# A Minibinder Against a Red Algal 4a-Hydroxytetrahydrobiopterin Dehydratase

A cysteine lying beside a cluster of histidines marked one end of the site studied on 4a-hydroxytetrahydrobiopterin dehydratase from Rhodophyta. From there the surface ran along an exposed β-strand and across the face of a neighboring helix. Every structure and every effect on binding described here was predicted by computation, and none was measured.

Target sequence: MYGRLLQQAFLQSRKYFSTEISSKSRCLPCEGIGKTLEREQVQQLLDKVQGWKVSPDNKQIFKNLELPDFMSAIRYFQQIADVAEAEGHHPDLHLTGYNKVRIDLSTHALKGLTENDFIMAMKIDSLGR

Starting minibinder: DRKSFKLHIVFPPKDFSKKNVKSFARFIYRLFRKNGYDAFFYRFFYNPKDGEAYIYFRFRKKD

Folding the sequences together gives this model.
């Protein structure tokens, strides 16, 4: 009985500590996230995404890219919208000059960045760019 | 989070008139509508001094 209880506590503890996020991860509801990411954590996660930068206030990440034409940008936005709807985590989308795209991610309920922002960035990266 | 996304489009100054901005906004709305998204807020604006135009939507999935 003693060893069995310790083993279950260890397995539960391992569950909470060992999760690494990827483009295959699911976004968690913001109600289950207690706290935003610190600058060091943000910098580590930025290494896992392509071409994303952090705002000076550490409250959003953003990506700028240029697509071949206007309809390519609109189709790209429609793909992003579908991912965001499936995950329940939505970016803001900007288009200037017909083909210059900016994507902004943040966790608005917590006024900062969470793992969900980086999960979304990884999924957006997977859409082909 | 949120249940909606913002789409913000800004046009170069020389390419648009007020009439063209409205027509283009309607075109963009229809493209997202066909993909199951509806705009519950929109605005478009043409600044005659700068010649800049913009279209703003807030889209959500249609039930």
């Amino acid at each position: 009985m003693y060893g069995r209880l310790l083993q279950q506590a260890f397995l539960q503890s391992r569950k909470y500590f060992s999760t690494e996020i990827s483009s295959k991860s699911r976004c968690l509801p913001c109600e289950g996230i207690g706290k935003t990411l610190e600058r060091e954590q943000v910098q580590q996660l930025l290494d896992k995404v392509q071409g994303w930068k952090v705002s000076p206030d550490n409250k959003q990440i953003f990506k700028n890219l240029e697509l071949p034409d206007f309809m390519s940008a609109i189709r790209y936005f429609q793909q992003i919208a579908d991912v965001a709807e499936a995950e329940g985590h939505h970016p803001d989308l900007h288009l200037t000059g017909y083909n210059k795209v900016r994507i902004d991610l943040s966790t608005h309920a917590l006024k900062g960045l969470t793992e969900n922002d980086f999960i979304m960035a990884m999924k957006i990266d997977s859409l082909g760019r | 989070d949120r249940k909606s996304f913002k789409l913000h489009i800004v046009f170069p100054p020389k390419d648009f008139s007020k009439k063209n901005v409205k027509s283009f906004a309607r075109f963009i709305y229809r493209l997202f509508r066909k993909n199951g998204y509806d705009a519950f807020f929109y605005r478009f604006f043409y600044n005659p001094k700068d010649g800049e135009a913009y279209i703003y939507f807030r889209f959500r999935k249609k039930d």

In the starting model, the binder's N-terminus lay against the target's C30 and the loop carrying H89 and H90. The binder's first strand paired with the target's L93 to G97, while its helix rested on the target's F70, M71, I74 and Q78. Each mutant was made from, and compared with, the best design at that point, here called the template.

## The N-terminal loop and its surroundings

The substitution D1N replaced the binder's terminal aspartate with the corresponding amide. D1 had rested against the target's C30, H89, T107 and H108, with hydrogen bonds extending to G88, H89, H90, H108 and A109. The mutant scored far below the template and could no longer be placed reliably on the target. Because asparagine is almost the same size and shape as aspartate, the result suggested that the site depended on the carboxylate, which is charged and accepts hydrogen bonds through both oxygens.

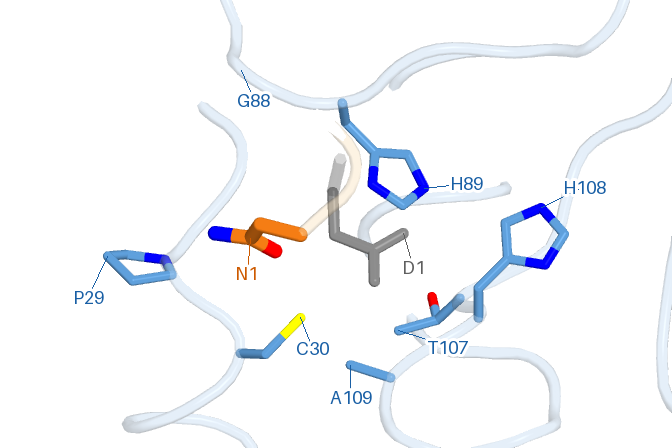
D1N beside the target's C30, H89, T107, H108 and A109, with the old side chain in gray, the new one in orange and target residues in blue. The close-ups each come from a single predicted structure, whose polar contacts are dashed; the text counts only contacts that most of the models share.

F27Y and F32L were introduced together in the binder's helix, where F27 had contacted the target's M71 and F32 its Q78. The calculation strongly disfavored the pair and gave no dependable arrangement of the complex. An added hydroxyl near methionine or the loss of an aromatic ring might have disturbed the packing, but the two effects could not be separated.

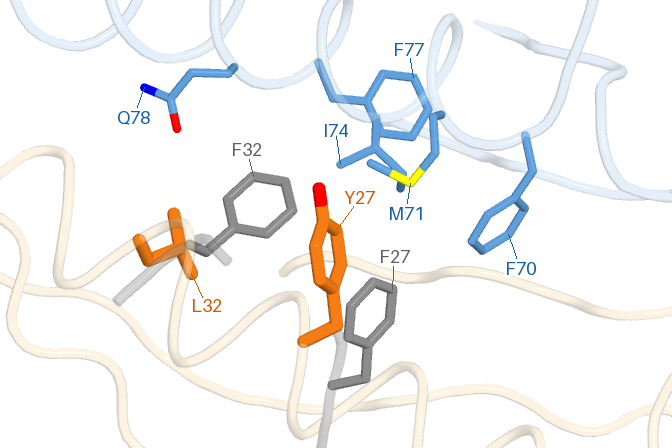
F27Y and F32L opposite the target's F70, M71, I74, F77 and Q78.

In the binder's third strand, R58H altered an arginine that had only grazed the target's D92. This substitution was predicted to impair binding severely, and the binder's position became uncertain. So slight a contact did not explain the loss, although the arginine may have attracted the aspartate from a distance or supported the binder's own fold.

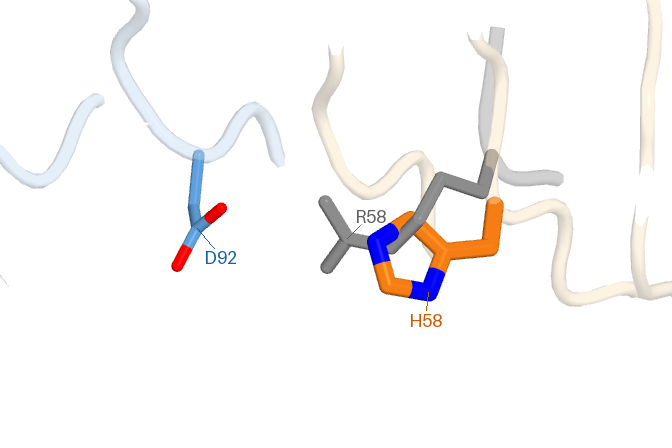
R58H near the target's D92.

Another mutant combined K3S with R58N, exchanging basic residues at the fringes of the target's H90 and D92, respectively, for small neutral ones. It scored far below the template, with no trustworthy model of the interface. Both mutants lacking R58 had thus fared badly, which was consistent with a role for the arginine, though K3S could also have contributed here.

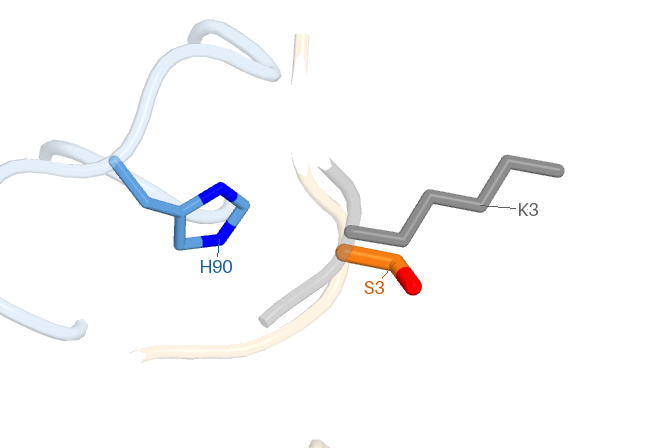
K3S next to the target's H90.

D1Y and R2L changed the binder's first two residues. D1 had occupied the site between the target's C30 and H108, while R2 had leaned on that same histidine and made a backbone hydrogen bond to the target's H90. A large loss of binding was predicted, and no reliable contacts could be assigned. Bulky, uncharged side chains probably suited this polar region poorly, but neither substitution was examined alone.

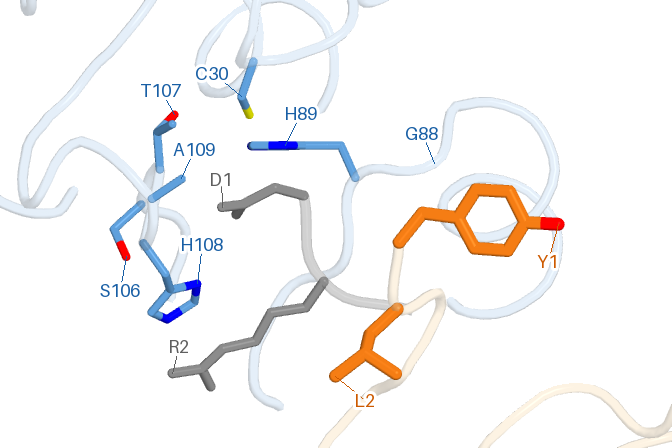
D1Y and R2L, overlaid on the template's pose, among the target's C30, H89, T107 and H108.

## The start of the paired strand

K6R lengthened a basic side chain in the binder's first strand. The lysine had lain against the target's D92, with its backbone hydrogen-bonded to that of the target's L93. The calculation favored this mutant, which became the template. R6 kept the backbone bond but made no steady contact with D92 in this model, and the binder's F16 and I28 lost touch with the target's Y98 and I74, respectively. These changes did not account for the gain, though arginine's broad, charged head was a plausible match for the nearby aspartate.

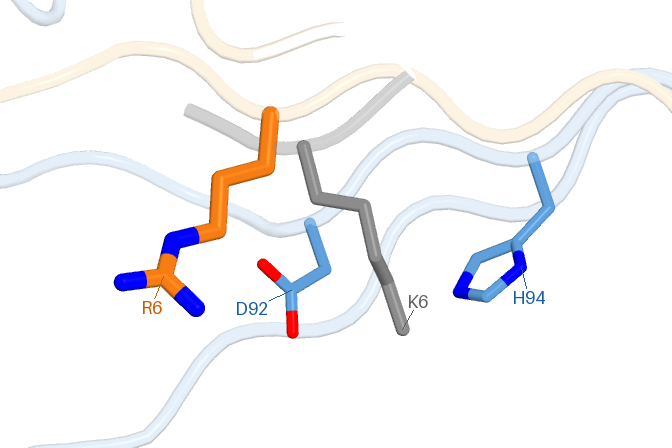
K6R alongside the target's D92 and H94.

R6F then placed an aromatic ring at the same position, where the arginine's backbone had paired with the target's L93. The mutant fell far below the new template in the calculation and had no well-defined binding mode. Phenylalanine can form the same backbone bond, so the likelier cause was the loss of the positive charge that both lysine and arginine had offered near the target's D92.

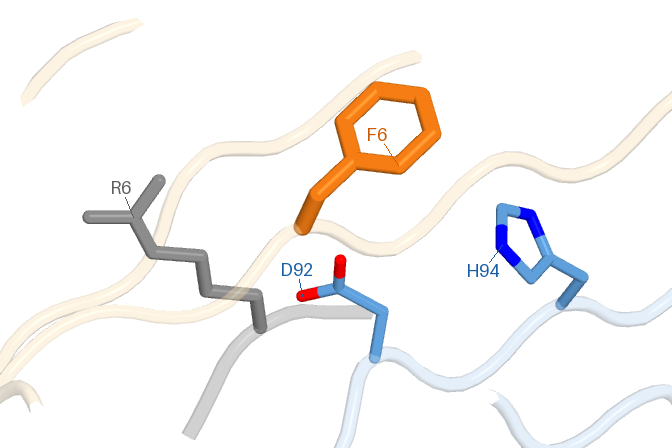
R6F with the target's D92 and H94.

In the preceding loop, S4Y enlarged a serine that had only brushed the target's H90. The substitution was predicted to improve binding and was carried forward with K6R. The tyrosine itself still made only glancing contact with H90. Elsewhere, the binder's F32 gained contact with the target's F77, while its D1 gave up backbone hydrogen bonds to the target's H89 and H90. The benefit may therefore have been indirect, arising from a small shift in how the binder sat.

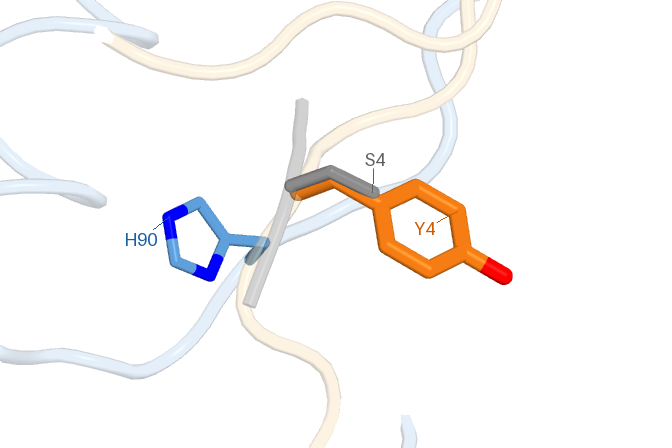
S4Y beside the target's H90.

## The helical face and the N-terminal segment

L31F and F32W enlarged adjacent residues of the binder's helix. L31 had touched the target's M71 and I74 and made a backbone hydrogen bond to its Q78, while F32 had by now settled against the target's I74, F77 and Q78. The mutant scored below the template. F31 retained only the contact with I74, and W32 exchanged I74 for the target's A81. The binder's I28 regained I74, but its N35 lost a hydrogen bond to Q78. The added bulk appeared to have rearranged the packing without improving the fit.

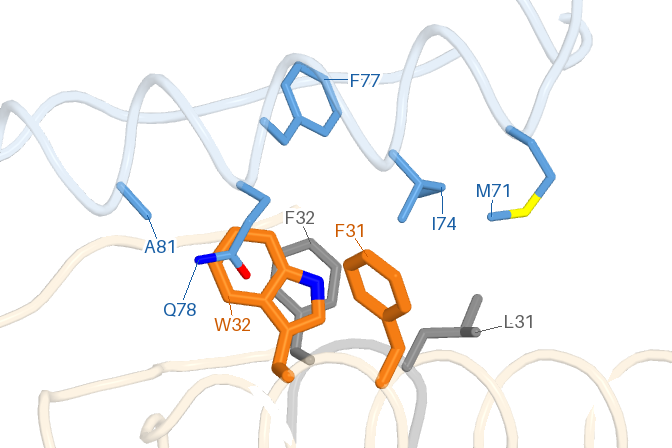
L31F and F32W facing the target's M71, I74, F77, Q78 and A81.

D1L was paired with I28E. In the template, D1 had still nestled against the target's C30, H89, T107 and H108 and bonded to the backbone of H108 and A109, while I28 had contacted the target's F70. The combination was heavily disfavored by the calculation, which yielded no credible placement. Either change could have been responsible, since one removed a hydrogen-bonding carboxylate and the other put a charge against a hydrophobic ring.

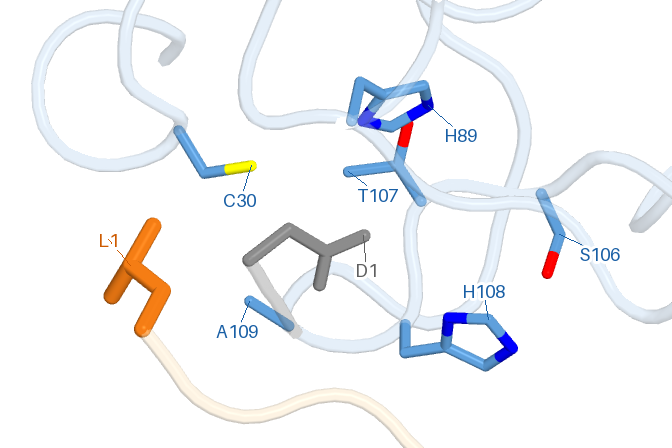
D1L, superimposed on the template's pose, with the target's C30, H89, T107, H108 and A109.

F32W was also made alone, replacing the phenylalanine that had met the target's I74, F77 and Q78. It was predicted to impair binding. The tryptophan again reached the target's F77, Q78 and A81 at the expense of I74, and the binder's F5 lost contact with the target's L93. The indole was probably too large for this space, and it may have been enough to explain the earlier result with L31F.

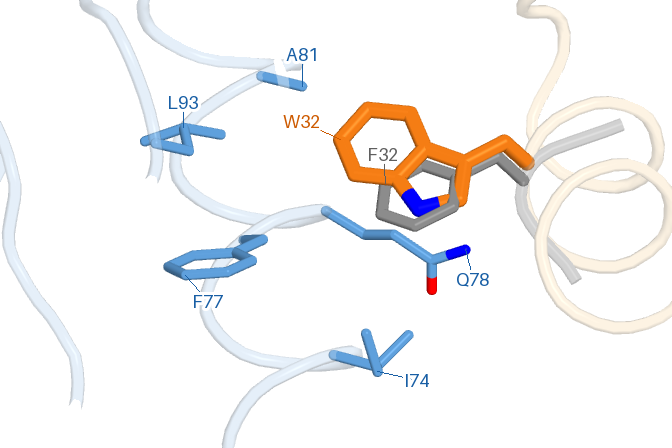
F32W among the target's I74, F77, Q78, A81 and L93.

D1W and R6Y exchanged two charged binder residues for aromatic ones. D1 had bonded to the backbone of the target's H108 and A109, and in the current template R6 had formed a salt bridge with the target's D92 in addition to pairing with L93. The mutant scored far below the template, and its interface could not be modelled with confidence. The individual effects were unresolved, but the result agreed with the earlier signs that each position needed its charge.

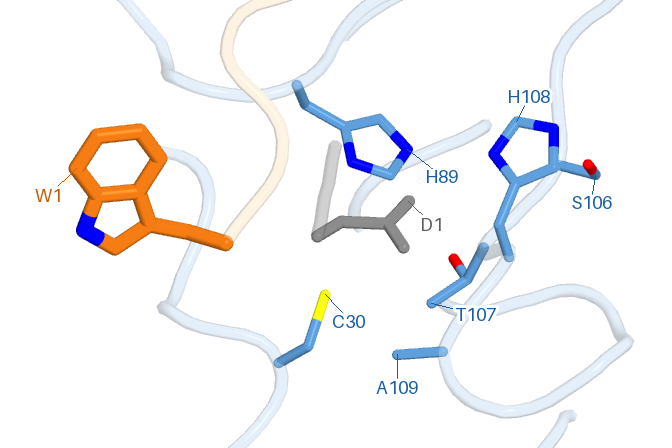
D1W, laid onto the template's pose, near the target's C30, H89, T107 and H108.

## Along the paired strand and across the helix

K3N was combined with H8L. The binder's K3 had been at the edge of the target's H90, whereas H8 had lain against the target's H94 and paired through its backbone with L93 and L95. Predicted binding was essentially unchanged, and the template was retained. L8 preserved the backbone bonds but lost the contact with H94, while the binder's I28 picked up the target's I74. Position 8 thus seemed to contribute mainly through its backbone.

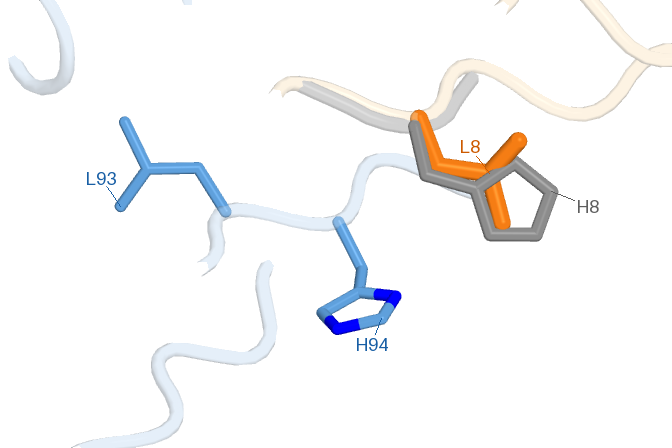
H8L opposite the target's L93 and H94.

V21A and L31Y both fell in the binder's helix. V21 had made no persistent contact with the target, while L31 had touched the target's M71 and I74 and hydrogen-bonded through its backbone to Q78. This mutant scored above the template and replaced it. Y31 lay across M71, I74 and Q78, although the backbone bond was gone, and A21 remained out of contact. The binder's F27 gained the target's F70, while its P12 and F32 lost the target's Y98 and I74, respectively. Broader coverage of the target helix by the ring was a likely explanation, but a contribution from V21A could not be excluded.

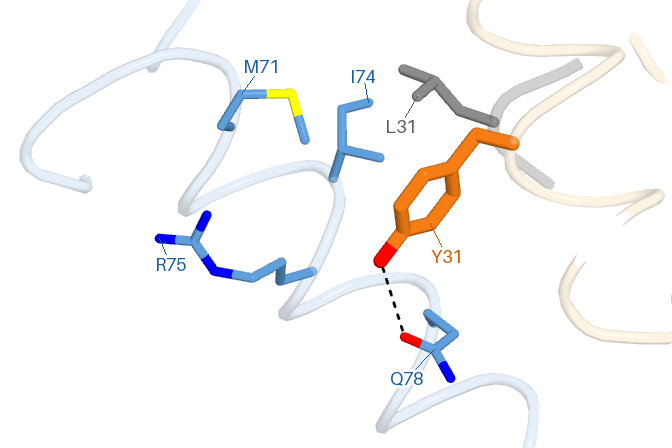
L31Y against the target's M71, I74, R75 and Q78.

## The loops and the edge of the helical face

P12A removed the proline just beyond the binder's first strand, where it had touched the target's G97. The mutant scored about level with the template and was not adopted. Alanine made no lasting contact, and the backbone bond between the binder's V10 and the target's G97 disappeared, suggesting that this end of the strand pairing mattered little.

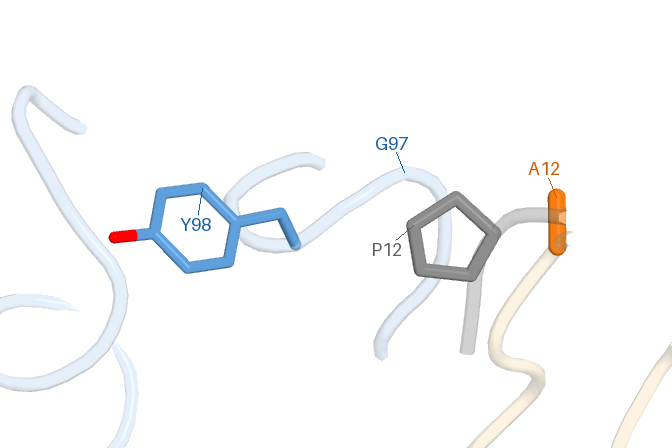
P12A near the target's G97 and Y98.

D50N neutralized an aspartate in a binder loop that had no regular contact with the target. The calculation showed no clear preference, so the template stood. N50 likewise stayed clear of the interface. The binder's P12 regained the target's Y98, and its V10 again lost the backbone bond to the target's G97. This charge was probably too remote to matter.

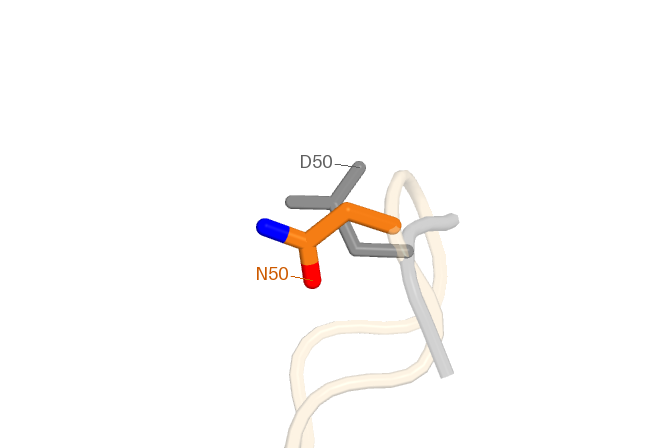
D50N in its binder loop, with no target residue near enough to be drawn.

Y31F removed the hydroxyl from the binder tyrosine that had covered the target's M71, I74 and Q78. Binding was predicted to remain much the same, and the tyrosine was kept. Phenylalanine preserved these contacts and also reached the target's R75, implying that the ring did the useful work at this position. Its tolerance here also supported the view that F32W had been the liability when combined with L31F.

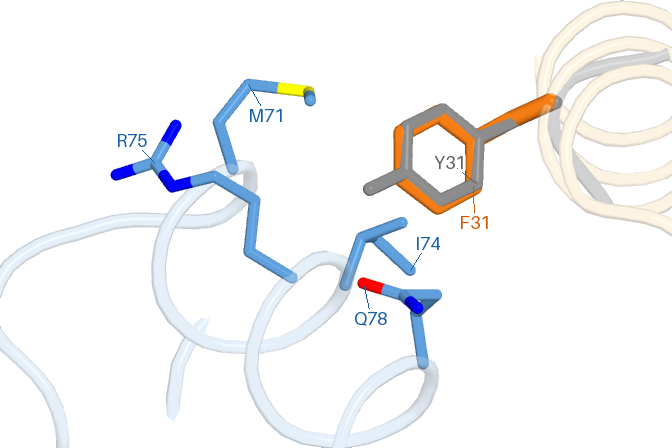
Y31F with the target's M71, I74, R75 and Q78.

K3N was examined alone, replacing the binder lysine that had skimmed the target's H90. It was neither favored nor disfavored by the calculation and was not carried forward. The asparagine made only marginal contact with the target's E85 and H90, so position 3 apparently did not require a positive charge. This made H8L more likely to have been harmless in itself, and R58N the more likely cause of the loss seen with K3S, although serine was never tested alone.

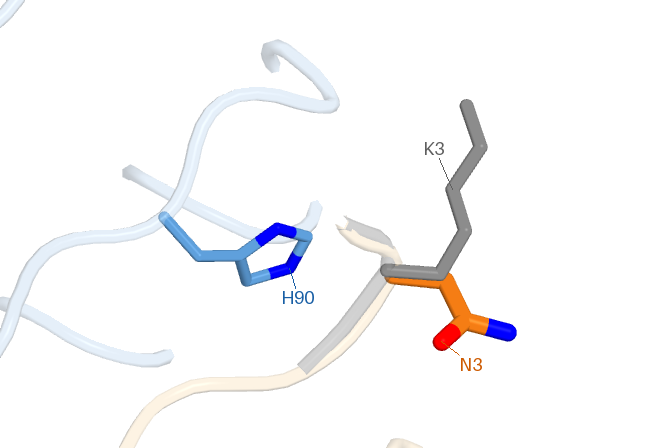
K3N beside the target's H90.

## The interface as a whole

The best design carried S4Y, K6R, V21A and L31Y. It scored far above the starting minibinder, and its interface was predicted with confidence.

Final sequence: DRKYFRLHIVFPPKDFSKKNAKSFARFIYRYFRKNGYDAFFYRFFYNPKDGEAYIYFRFRKKD

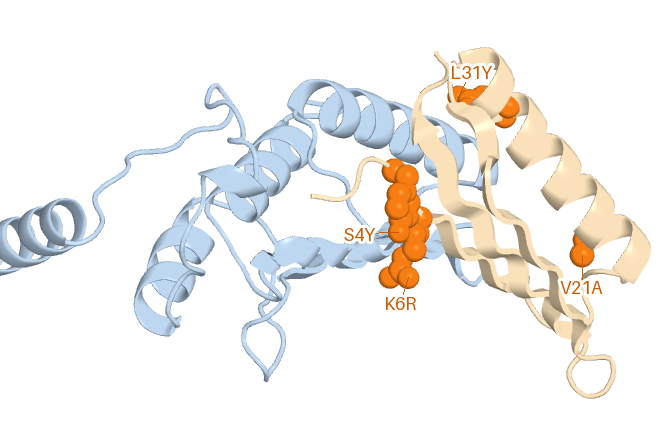
The final complex, with the target in pale blue, the binder in pale orange and side chains that differed from the start as orange spheres.

At the polar end of the site, the predictions favored an aspartate at binder position 1, set against the target's C30 and bonded to the backbone of its H108 and A109. Every mutant lacking it fared far worse, even with asparagine in its place. Near the target's D92, they favored positive charge, with arginine preferred to lysine at binder position 6 and R58 retained despite its slight contact. Tyrosine was preferred to serine at position 4, for reasons the contacts left unclear.

Along the strand, the favored designs paired the backbone of binder positions 6 and 8 with the target's L93 and L95, flanked by the binder's hydrophobic F5, L7 and I9, which were never varied. Against the target's helix, they offered nonpolar side chains at positions 24, 27 and 28, a tyrosine or phenylalanine ring at 31, and phenylalanine at 32. Binder positions 3, 8, 12 and 50 each tolerated a substitution. The predictions argued against removing the charges at positions 1, 6 and 58, against enlarging position 32 to tryptophan and, less certainly, against adding polarity to the binder's helical face at positions 27 and 28.